# Antibody variants against a Pseudomonadota ATP-binding protein

A histidine on one β-strand marked the site studied here, with acidic residues nearby and the chain's C-terminal loop alongside. The target was an ATP-binding protein from Pseudomonadota, possibly a single domain of it, and the binder was an antibody Fv. Nothing was tested at the bench, and all structures and changes in binding came from computation.

Target: MNIQIADITLHIDESLDAENRARIETAIRAVDGVVSVHAQTDRPHLMIVGYNPEKTSSAAILEAATAQGIHAELIGL

Starting antibody: VH: QVQLKESGPGLVAPSQSLSITCTVSGLSLTEYGMNWVRQPPGKGLEWLGMILKYGSTYYNSTLKSRLSISKDNSKSQIFLKMNSLQTIDDARYYCVRKEKERGVFAYWGQGTLVTVSA VL: QAVVTQESALTTSPGETVTLTCRSSTGAVTDGHYANWVQEKPDHLFTGLIGATSNRGPGVPARFSGSLIGDKAALTITGAQTEDEAIYFCALWYDVEWVFGGGTKLTVL

A model of the two together, with the target as the first chain:
Amino acid sequence: MNIQIADITLHIDESLDAENRARIETAIRAVDGVVSVHAQTDRPHLMIVGYNPEKTSSAAILEAATAQGIHAELIGL
Amino acid sequence: QVQLKESGPGLVAPSQSLSITCTVSGLSLTEYGMNWVRQPPGKGLEWLGMILKYGSTYYNSTLKSRLSISKDNSKSQIFLKMNSLQTIDDARYYCVRKEKERGVFAYWGQGTLVTVSA
Amino acid sequence: QAVVTQESALTTSPGETVTLTCRSSTGAVTDGHYANWVQEKPDHLFTGLIGATSNRGPGVPARFSGSLIGDKAALTITGAQTEDEAIYFCALWYDVEWVFGGGTKLTVL
Repeated sequence: MNIQIADITLHIDESLDAENRARIETAIRAVDGVVSVHAQTDRPHLMIVGYNPEKTSSAAILEAATAQGIHAELIGL
Repeated sequence: QVQLKESGPGLVAPSQSLSITCTVSGLSLTEYGMNWVRQPPGKGLEWLGMILKYGSTYYNSTLKSRLSISKDNSKSQIFLKMNSLQTIDDARYYCVRKEKERGVFAYWGQGTLVTVSA
Repeated sequence: QAVVTQESALTTSPGETVTLTCRSSTGAVTDGHYANWVQEKPDHLFTGLIGATSNRGPGVPARFSGSLIGDKAALTITGAQTEDEAIYFCALWYDVEWVFGGGTKLTVL
């Protein structure tokens, strides 16, 4: 097994509606190396992102989110 | 150079509230979050909560009802308030910043001792 | 809330390899718990050693390494030194909160 997947939790300050949440998720999934984006319905300010750290970084994932005009930061590191 | 300094009351009467201030130099609170951790005398560490750079807070679930963390970015200060203190809350209280790249609890204040006396 | 369990005390000798463990009450420790290790020396001198399971902090000696071993997080000191006598805490991330273990007192004789 030659791929190690890292998880990172993204906190988003805004209360996003479903359309805007889907837009942010799509932007994160478009980063080469992201393998999953998960949002729990009972934690609307959190997204858990699985990624291949050989292809991308937590910083690149954060930038993909903030480039969409929202305020976000990484937690759980 | 980053420095963290806690300032608290020292002695608190039972059932009263605790207020501790963490004064920060060498970084901007608009760019970094902060954690609160305590250590009762002769015992281990307990994480109390954190405040993120944009102001959202997360708390230790066993203490959440008694805790409030806030900040004043312009004064470079972070505040911990804890209600309904009892002797089990005797501890040295620390503000702690995590290092971003490696995720370690890297920057610790000197801590401030709080004693709850009857 | 989850309970994080560490050995209460361990003894080693200079030059030996020693491993401290960190167990979660919820099951196996994974990379998603972002295991952290913190060293405490007198008087209240705290040093963050390891973050995110295996990431050594800046300036932390290379003899300290973090890993997952079986179902536990582990801190390994390869070639222990007398100055490594200290209390070592692990912390695990549970979605929205950190939980510290009780700490391991390491004696180097």

Numbering runs sequentially along each chain and follows no antibody scheme. At the start, heavy-chain CDR-H2 covered that histidine, target H11, along with D13 and E73. The light chain met the target's N-terminal residues and R43, and both chains reached its I75–L77 loop. Each mutant was built on and compared with the best design so far, called the template.

## Charged contacts and the C-terminal loop

Heavy-chain K53R with light-chain D95Y left computed binding about level. The arginine kept the lysine's contacts with target E73, including a backbone hydrogen bond. The tyrosine traded a salt bridge to target R43 for packing against R43 and I48, which suggested that the bridge was replaceable. Neither swap was kept.

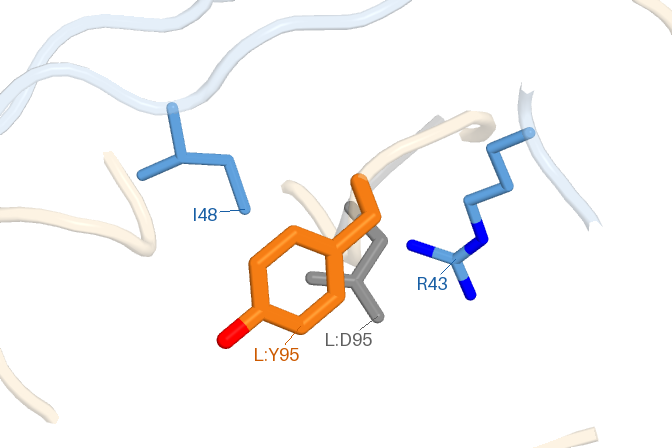
Light-chain D95Y beside target R43 and I48, with the old side chain in gray, the new one in orange and target residues in blue. These views use one predicted model apiece and draw its polar contacts as dashes; the text follows the consensus of the predictions, so the two can differ.

Heavy-chain K98L with light-chain D31L+W93H was expected to be a weaker binder. In the template, the lysine had rested on target L77, the aspartate had hydrogen-bonded to Q4, and the tryptophan had covered I75 and G76. Leucine cannot make that side-chain hydrogen bond, but the mutant could not be placed reliably and the cause remained open.

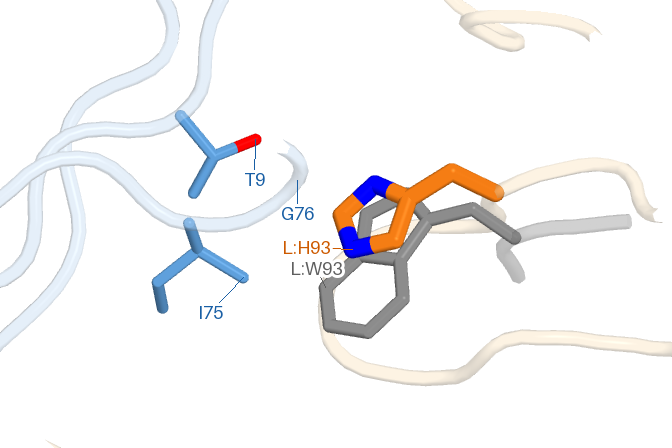
Light-chain W93H near target T9, I75 and G76.

Pairing heavy-chain K53R with light-chain A35V made little difference to computed binding. The arginine still lay against target E73, though without the backbone hydrogen bond, and neither alanine nor valine touched the target consistently. The template was unchanged.

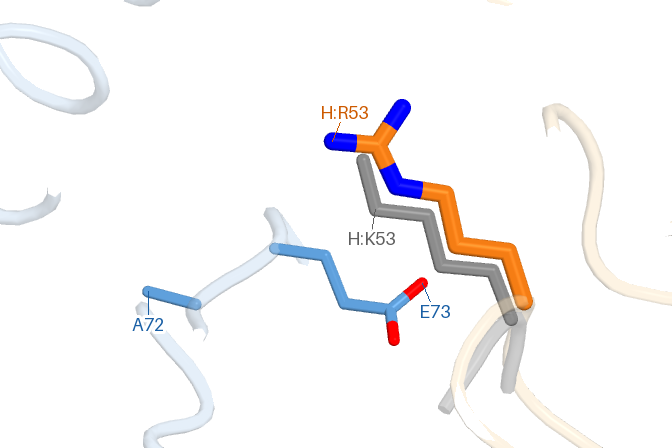
Heavy-chain K53R next to target A72 and E73.

With heavy-chain K100S and light-chain N36D+W93Y, computed binding went down, and no dependable pose emerged. Of the replaced residues, only the tryptophan had been in steady contact, at target I75 and G76. The other swaps both made the antibody more negative, possibly a drawback against an acidic target.

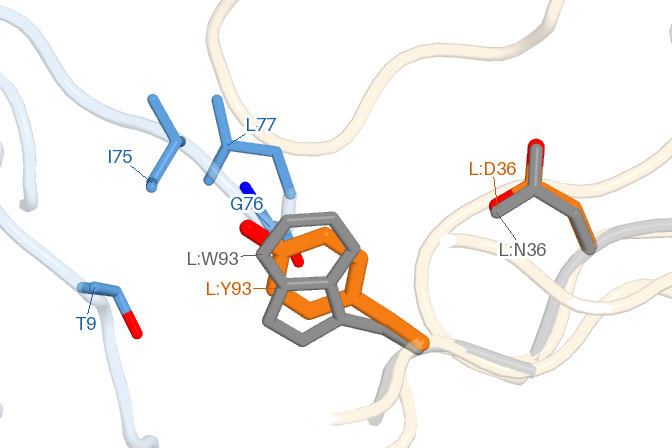
Light-chain N36D+W93Y, overlaid on the template's pose, near target T9, I75, G76 and L77.

## CDR-H2 and the surface around target H11

The heavy-chain Y54H+K98Y mutant was expected to bind more weakly. It exchanged the tyrosine lying on target D13 and H71 for a smaller ring and put an aromatic group where a flexible lysine had met L77. Its position on the target was too uncertain to show which swap mattered.

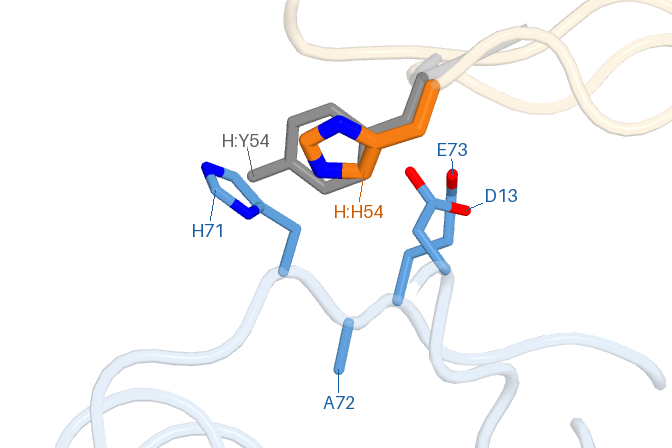
Heavy-chain Y54H, overlaid on the template's pose, with target D13, H71, A72 and E73.

Computed binding fell for heavy-chain L52N with light-chain W93G+D95I. The leucine had spanned target H11, E73 and I75, the tryptophan had covered I75 and G76, and the aspartate had paired with R43. Removing so much nonpolar surface along with a salt bridge may have been too costly, although the new contacts could not be established.

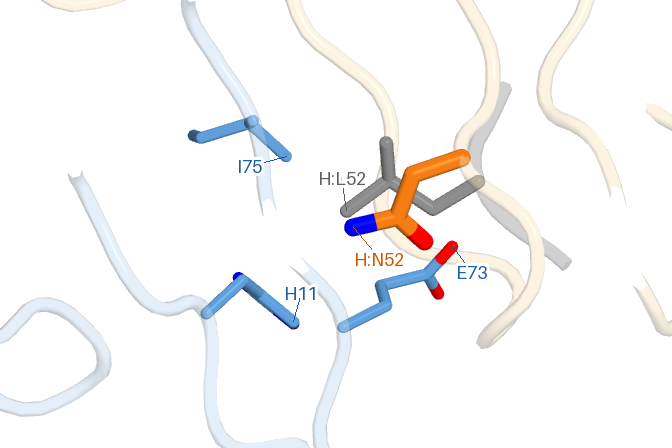
Heavy-chain L52N, overlaid on the template's pose, facing target H11, E73 and I75.

Heavy-chain K53R with light-chain T30K+W93V was expected to be a stronger binder and became the template. The arginine now formed salt bridges with target D13 and E73, the new lysine reached the backbone of I5, and the valine only grazed I75 and G76. Elsewhere, heavy-chain K98 gained a hydrogen bond to the target G76 backbone and light-chain V96 met L46. Heavy-chain Y58 left target I75, and light-chain Y34 lost its hydrogen bonds to the D7 and I8 backbone. Because K53R had not bridged these acids in earlier mutants, the light-chain swaps may have let the antibody settle differently.

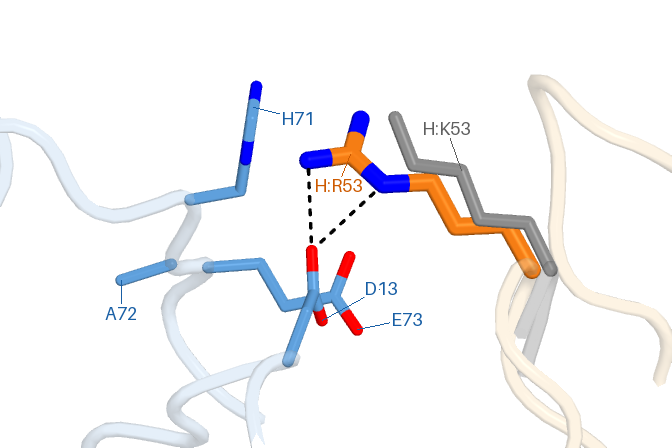
Heavy-chain K53R among target D13, H71, A72 and E73, with the previous binder overlaid on the new pose.

Heavy-chain R53K+Y58D+R102S sent computed binding sharply down and gave no trustworthy pose. It replaced the arginine bridging target D13 and E73, the tyrosine that hydrogen-bonded to H11 and lay on L46, and an arginine only brushing L77. Losing the ring and adding negative charge near an acidic patch were both plausible causes.

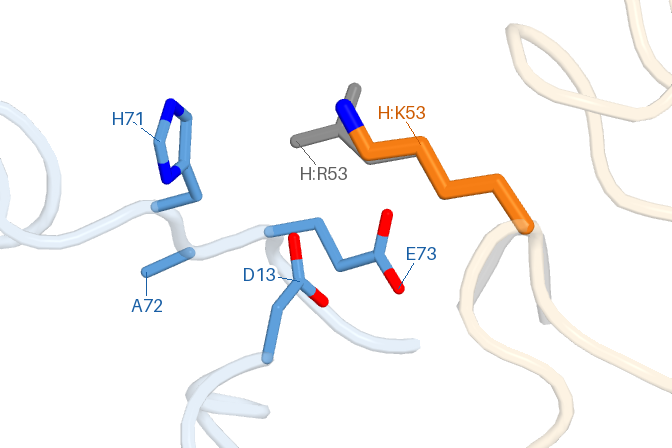
Heavy-chain R53K, overlaid on the template's pose, with target D13, H71, A72 and E73.

For heavy-chain Y54S+S56A, computed binding went up substantially, and this mutant became the template. The tyrosine had simply rested on target D13, whereas the serine kept that contact and added a hydrogen bond to H11. The alanine gave up the old serine's hydrogen bond to H11 and scarcely touched it. The histidine's polar partner thus moved along the loop, and the smaller side chains may have fitted better, though the swaps were not tested separately.

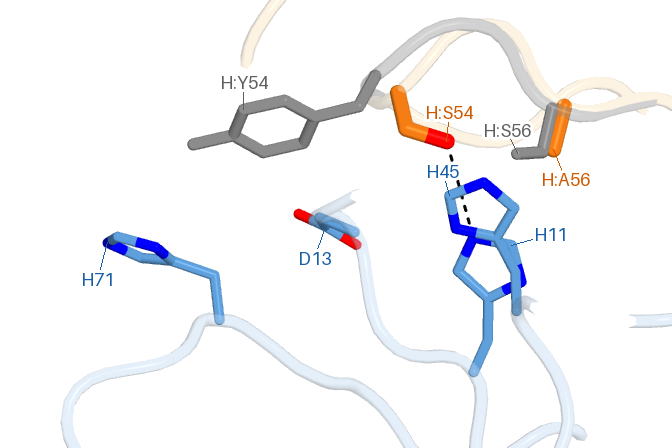
Heavy-chain Y54S+S56A around target H11, D13, H45 and H71.

A much weaker binder was expected from heavy-chain L52S with light-chain D95H. Serine offered little to replace the leucine's packing on target H11, and histidine lacked the charge that had paired with R43. No pose was dependable, but since the earlier D95Y mutant had tolerated losing that bridge, the leucine was the likelier cause.

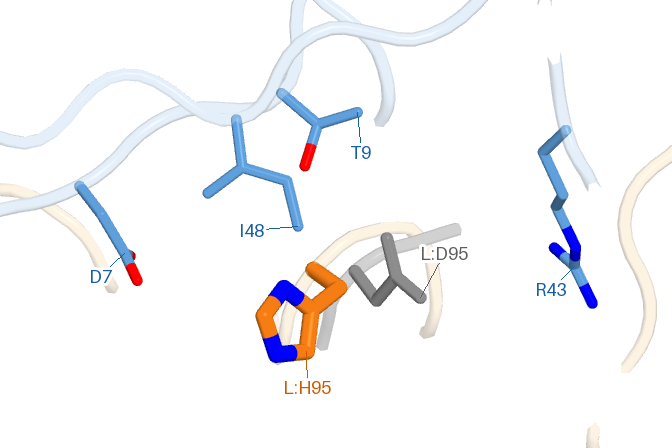
Light-chain D95H near target D7, T9, R43 and I48.

## The light-chain loops and adjoining heavy-chain contacts

Light-chain G32T+V96E lowered computed binding greatly. The glycine had sat at the edge of contact with target D7 and I8, and the valine had lain against L46. Threonine may have crowded the loop, and glutamate would suit a leucine neighbor poorly, but the pose was too uncertain to confirm either idea.

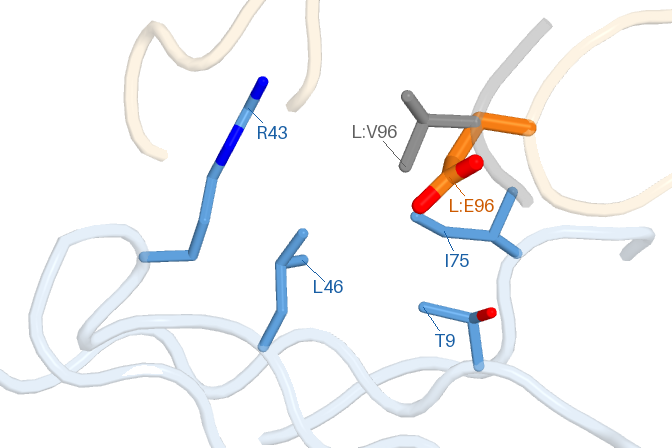
Light-chain V96E near target T9, R43, L46 and I75.

Heavy-chain R53K+S54F with light-chain Y34N was expected to be a far weaker binder. The lysine touched target E73 but lost the salt bridges, while the phenylalanine spread over D13, H71 and E73 without the serine's hydrogen bond to H11. The tyrosine had lain on target I8, G76 and L77 and hydrogen-bonded to S58, whereas asparagine reached only G76. Heavy-chain K98 and light-chain K30 also lost their hydrogen bonds to the target backbone. Extra packing elsewhere apparently did not compensate.

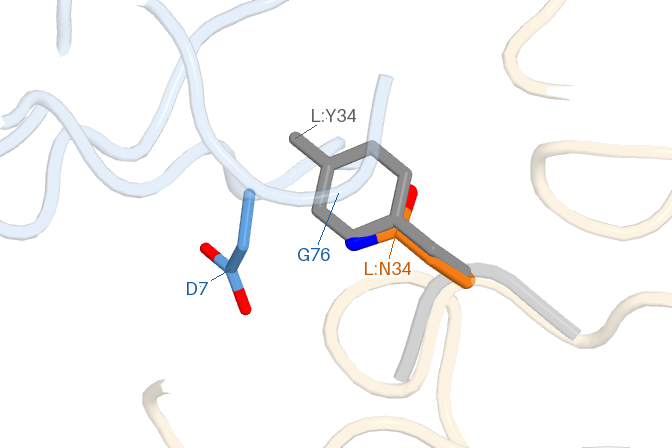
Light-chain Y34N near target D7 and G76, with the previous binder overlaid on the new pose.

Computed binding dropped steeply with light-chain Y34R+D95E. The glutamate preserved the salt bridge to target R43 and added contact with I48. The arginine kept the tyrosine's contacts with target I8 and G76 but lost L77 and the hydrogen bond to S58, making Y34R the more likely cause.

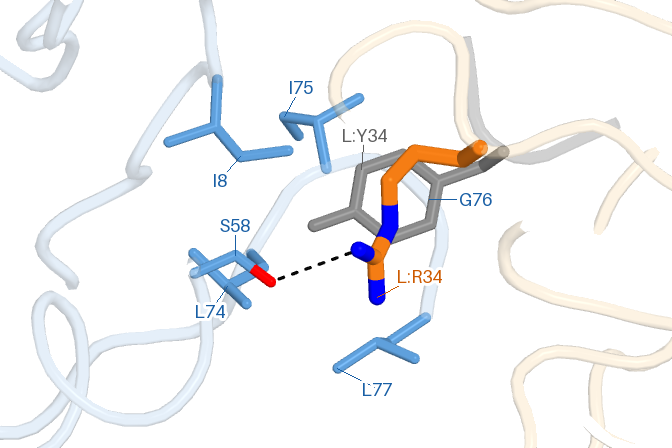
Light-chain Y34R among target I8, S58 and L74 through L77.

Heavy-chain R53H with light-chain W98R was expected to bind far more weakly, and its placement was unresolved. Histidine, shorter and mostly uncharged, was unlikely to bridge target D13 and E73 as arginine had. The other swap put a charge where a broad ring had covered target G76.

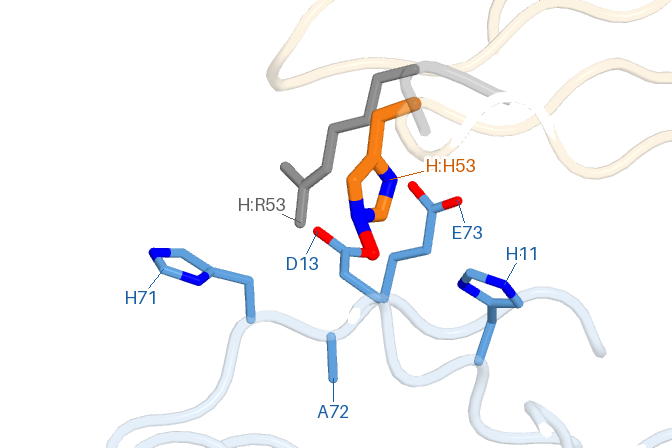
Heavy-chain R53H with target H11, D13, H71, A72 and E73.

With heavy-chain Y58R+R102S, computed binding went far down and no reliable pose was found. The tyrosine had engaged target H11 and L46, while the replaced arginine had hardly reached L77. Both an acid and a base had now fared badly in place of the tyrosine, suggesting that its ring mattered, although R102S accompanied both.

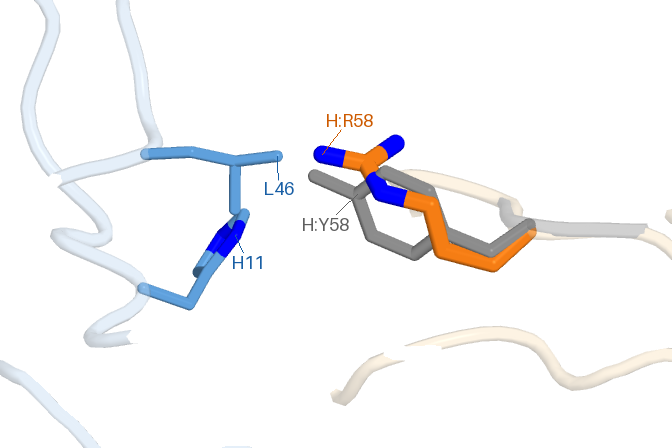
Heavy-chain Y58R, overlaid on the template's pose, beside target H11 and L46.

Heavy-chain G103V with light-chain A52L+V96I was expected to be a much weaker binder. The glycine and alanine had both skimmed target L77, and the valine had rested on L46. Every swap added bulk, so crowding was possible, but there was no credible pose in which to check.

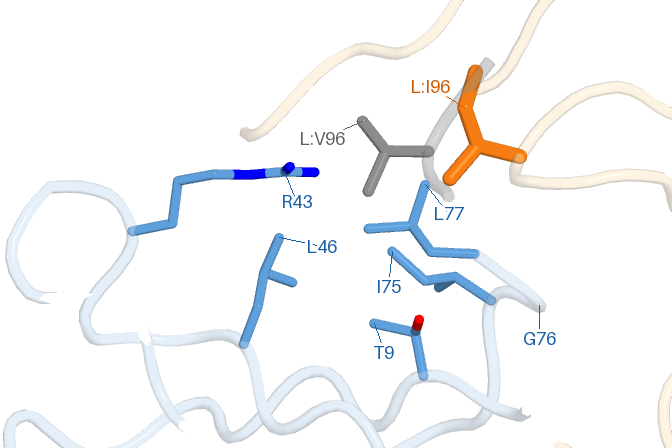
Light-chain V96I near target T9, R43, L46 and I75 through L77.

Heavy-chain G103W with light-chain Y34L brought a large fall in computed binding. The tryptophan reached target A59, L74 and L77, well beyond the glycine's marginal contact, but the leucine kept only I8 of the tyrosine's partners. Heavy-chain Y58 stopped packing on target H11, heavy-chain K98 lost its hydrogen bond to G76, and light-chain V96 left L46. The new nonpolar contacts seemed to come at the expense of the existing fit.

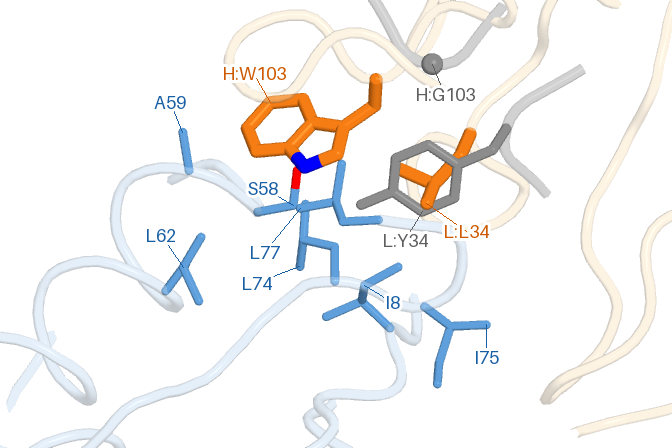
Heavy-chain G103W and light-chain Y34L with target I8, S58, A59, L62, L74, I75 and L77.

## What the target asked of a binder

The best design carried heavy-chain K53R+Y54S+S56A and light-chain T30K+W93V. It was expected to be a far stronger binder than the starting antibody, with moderate confidence in the modelled interface.

Final antibody: VH: QVQLKESGPGLVAPSQSLSITCTVSGLSLTEYGMNWVRQPPGKGLEWLGMILRSGATYYNSTLKSRLSISKDNSKSQIFLKMNSLQTIDDARYYCVRKEKERGVFAYWGQGTLVTVSA VL: QAVVTQESALTTSPGETVTLTCRSSTGAVKDGHYANWVQEKPDHLFTGLIGATSNRGPGVPARFSGSLIGDKAALTITGAQTEDEAIYFCALVYDVEWVFGGGTKLTVL

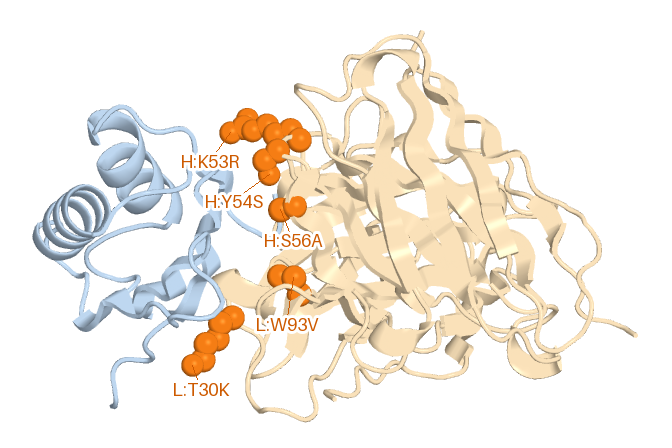
The final complex, with the target in pale blue, the antibody in pale orange and side chains that differ from the start as orange spheres.

On the heavy chain, the predictions favored arginine at 53 to bridge target D13 and E73. Around target H11 they favored a small hydrogen-bonding residue at 54 paired with alanine at 56, leucine at 52 and tyrosine at 58. Heavy-chain M50 and K98 completed the contact with the target's C-terminal loop.

On the light chain, they favored tyrosine at 34, whose ring and hydroxyl together reached target I8, G76, L77 and S58. Lysine at 30 met the target backbone, valine at 96 met L46 and tryptophan at 98 covered G76. Valine at 93 was favored in combination, whereas mutants with histidine, tyrosine or glycine there fared worse. Position 95 tolerated either aspartate or tyrosine against target R43 in the starting design.

The predictions argued against replacing light-chain Y34 or heavy-chain Y58, making heavy-chain L52 polar, putting charge at light-chain 96 or 98, and enlarging the small residues beside target L77. Every mutant carried several swaps, so these preferences were inferred from combinations.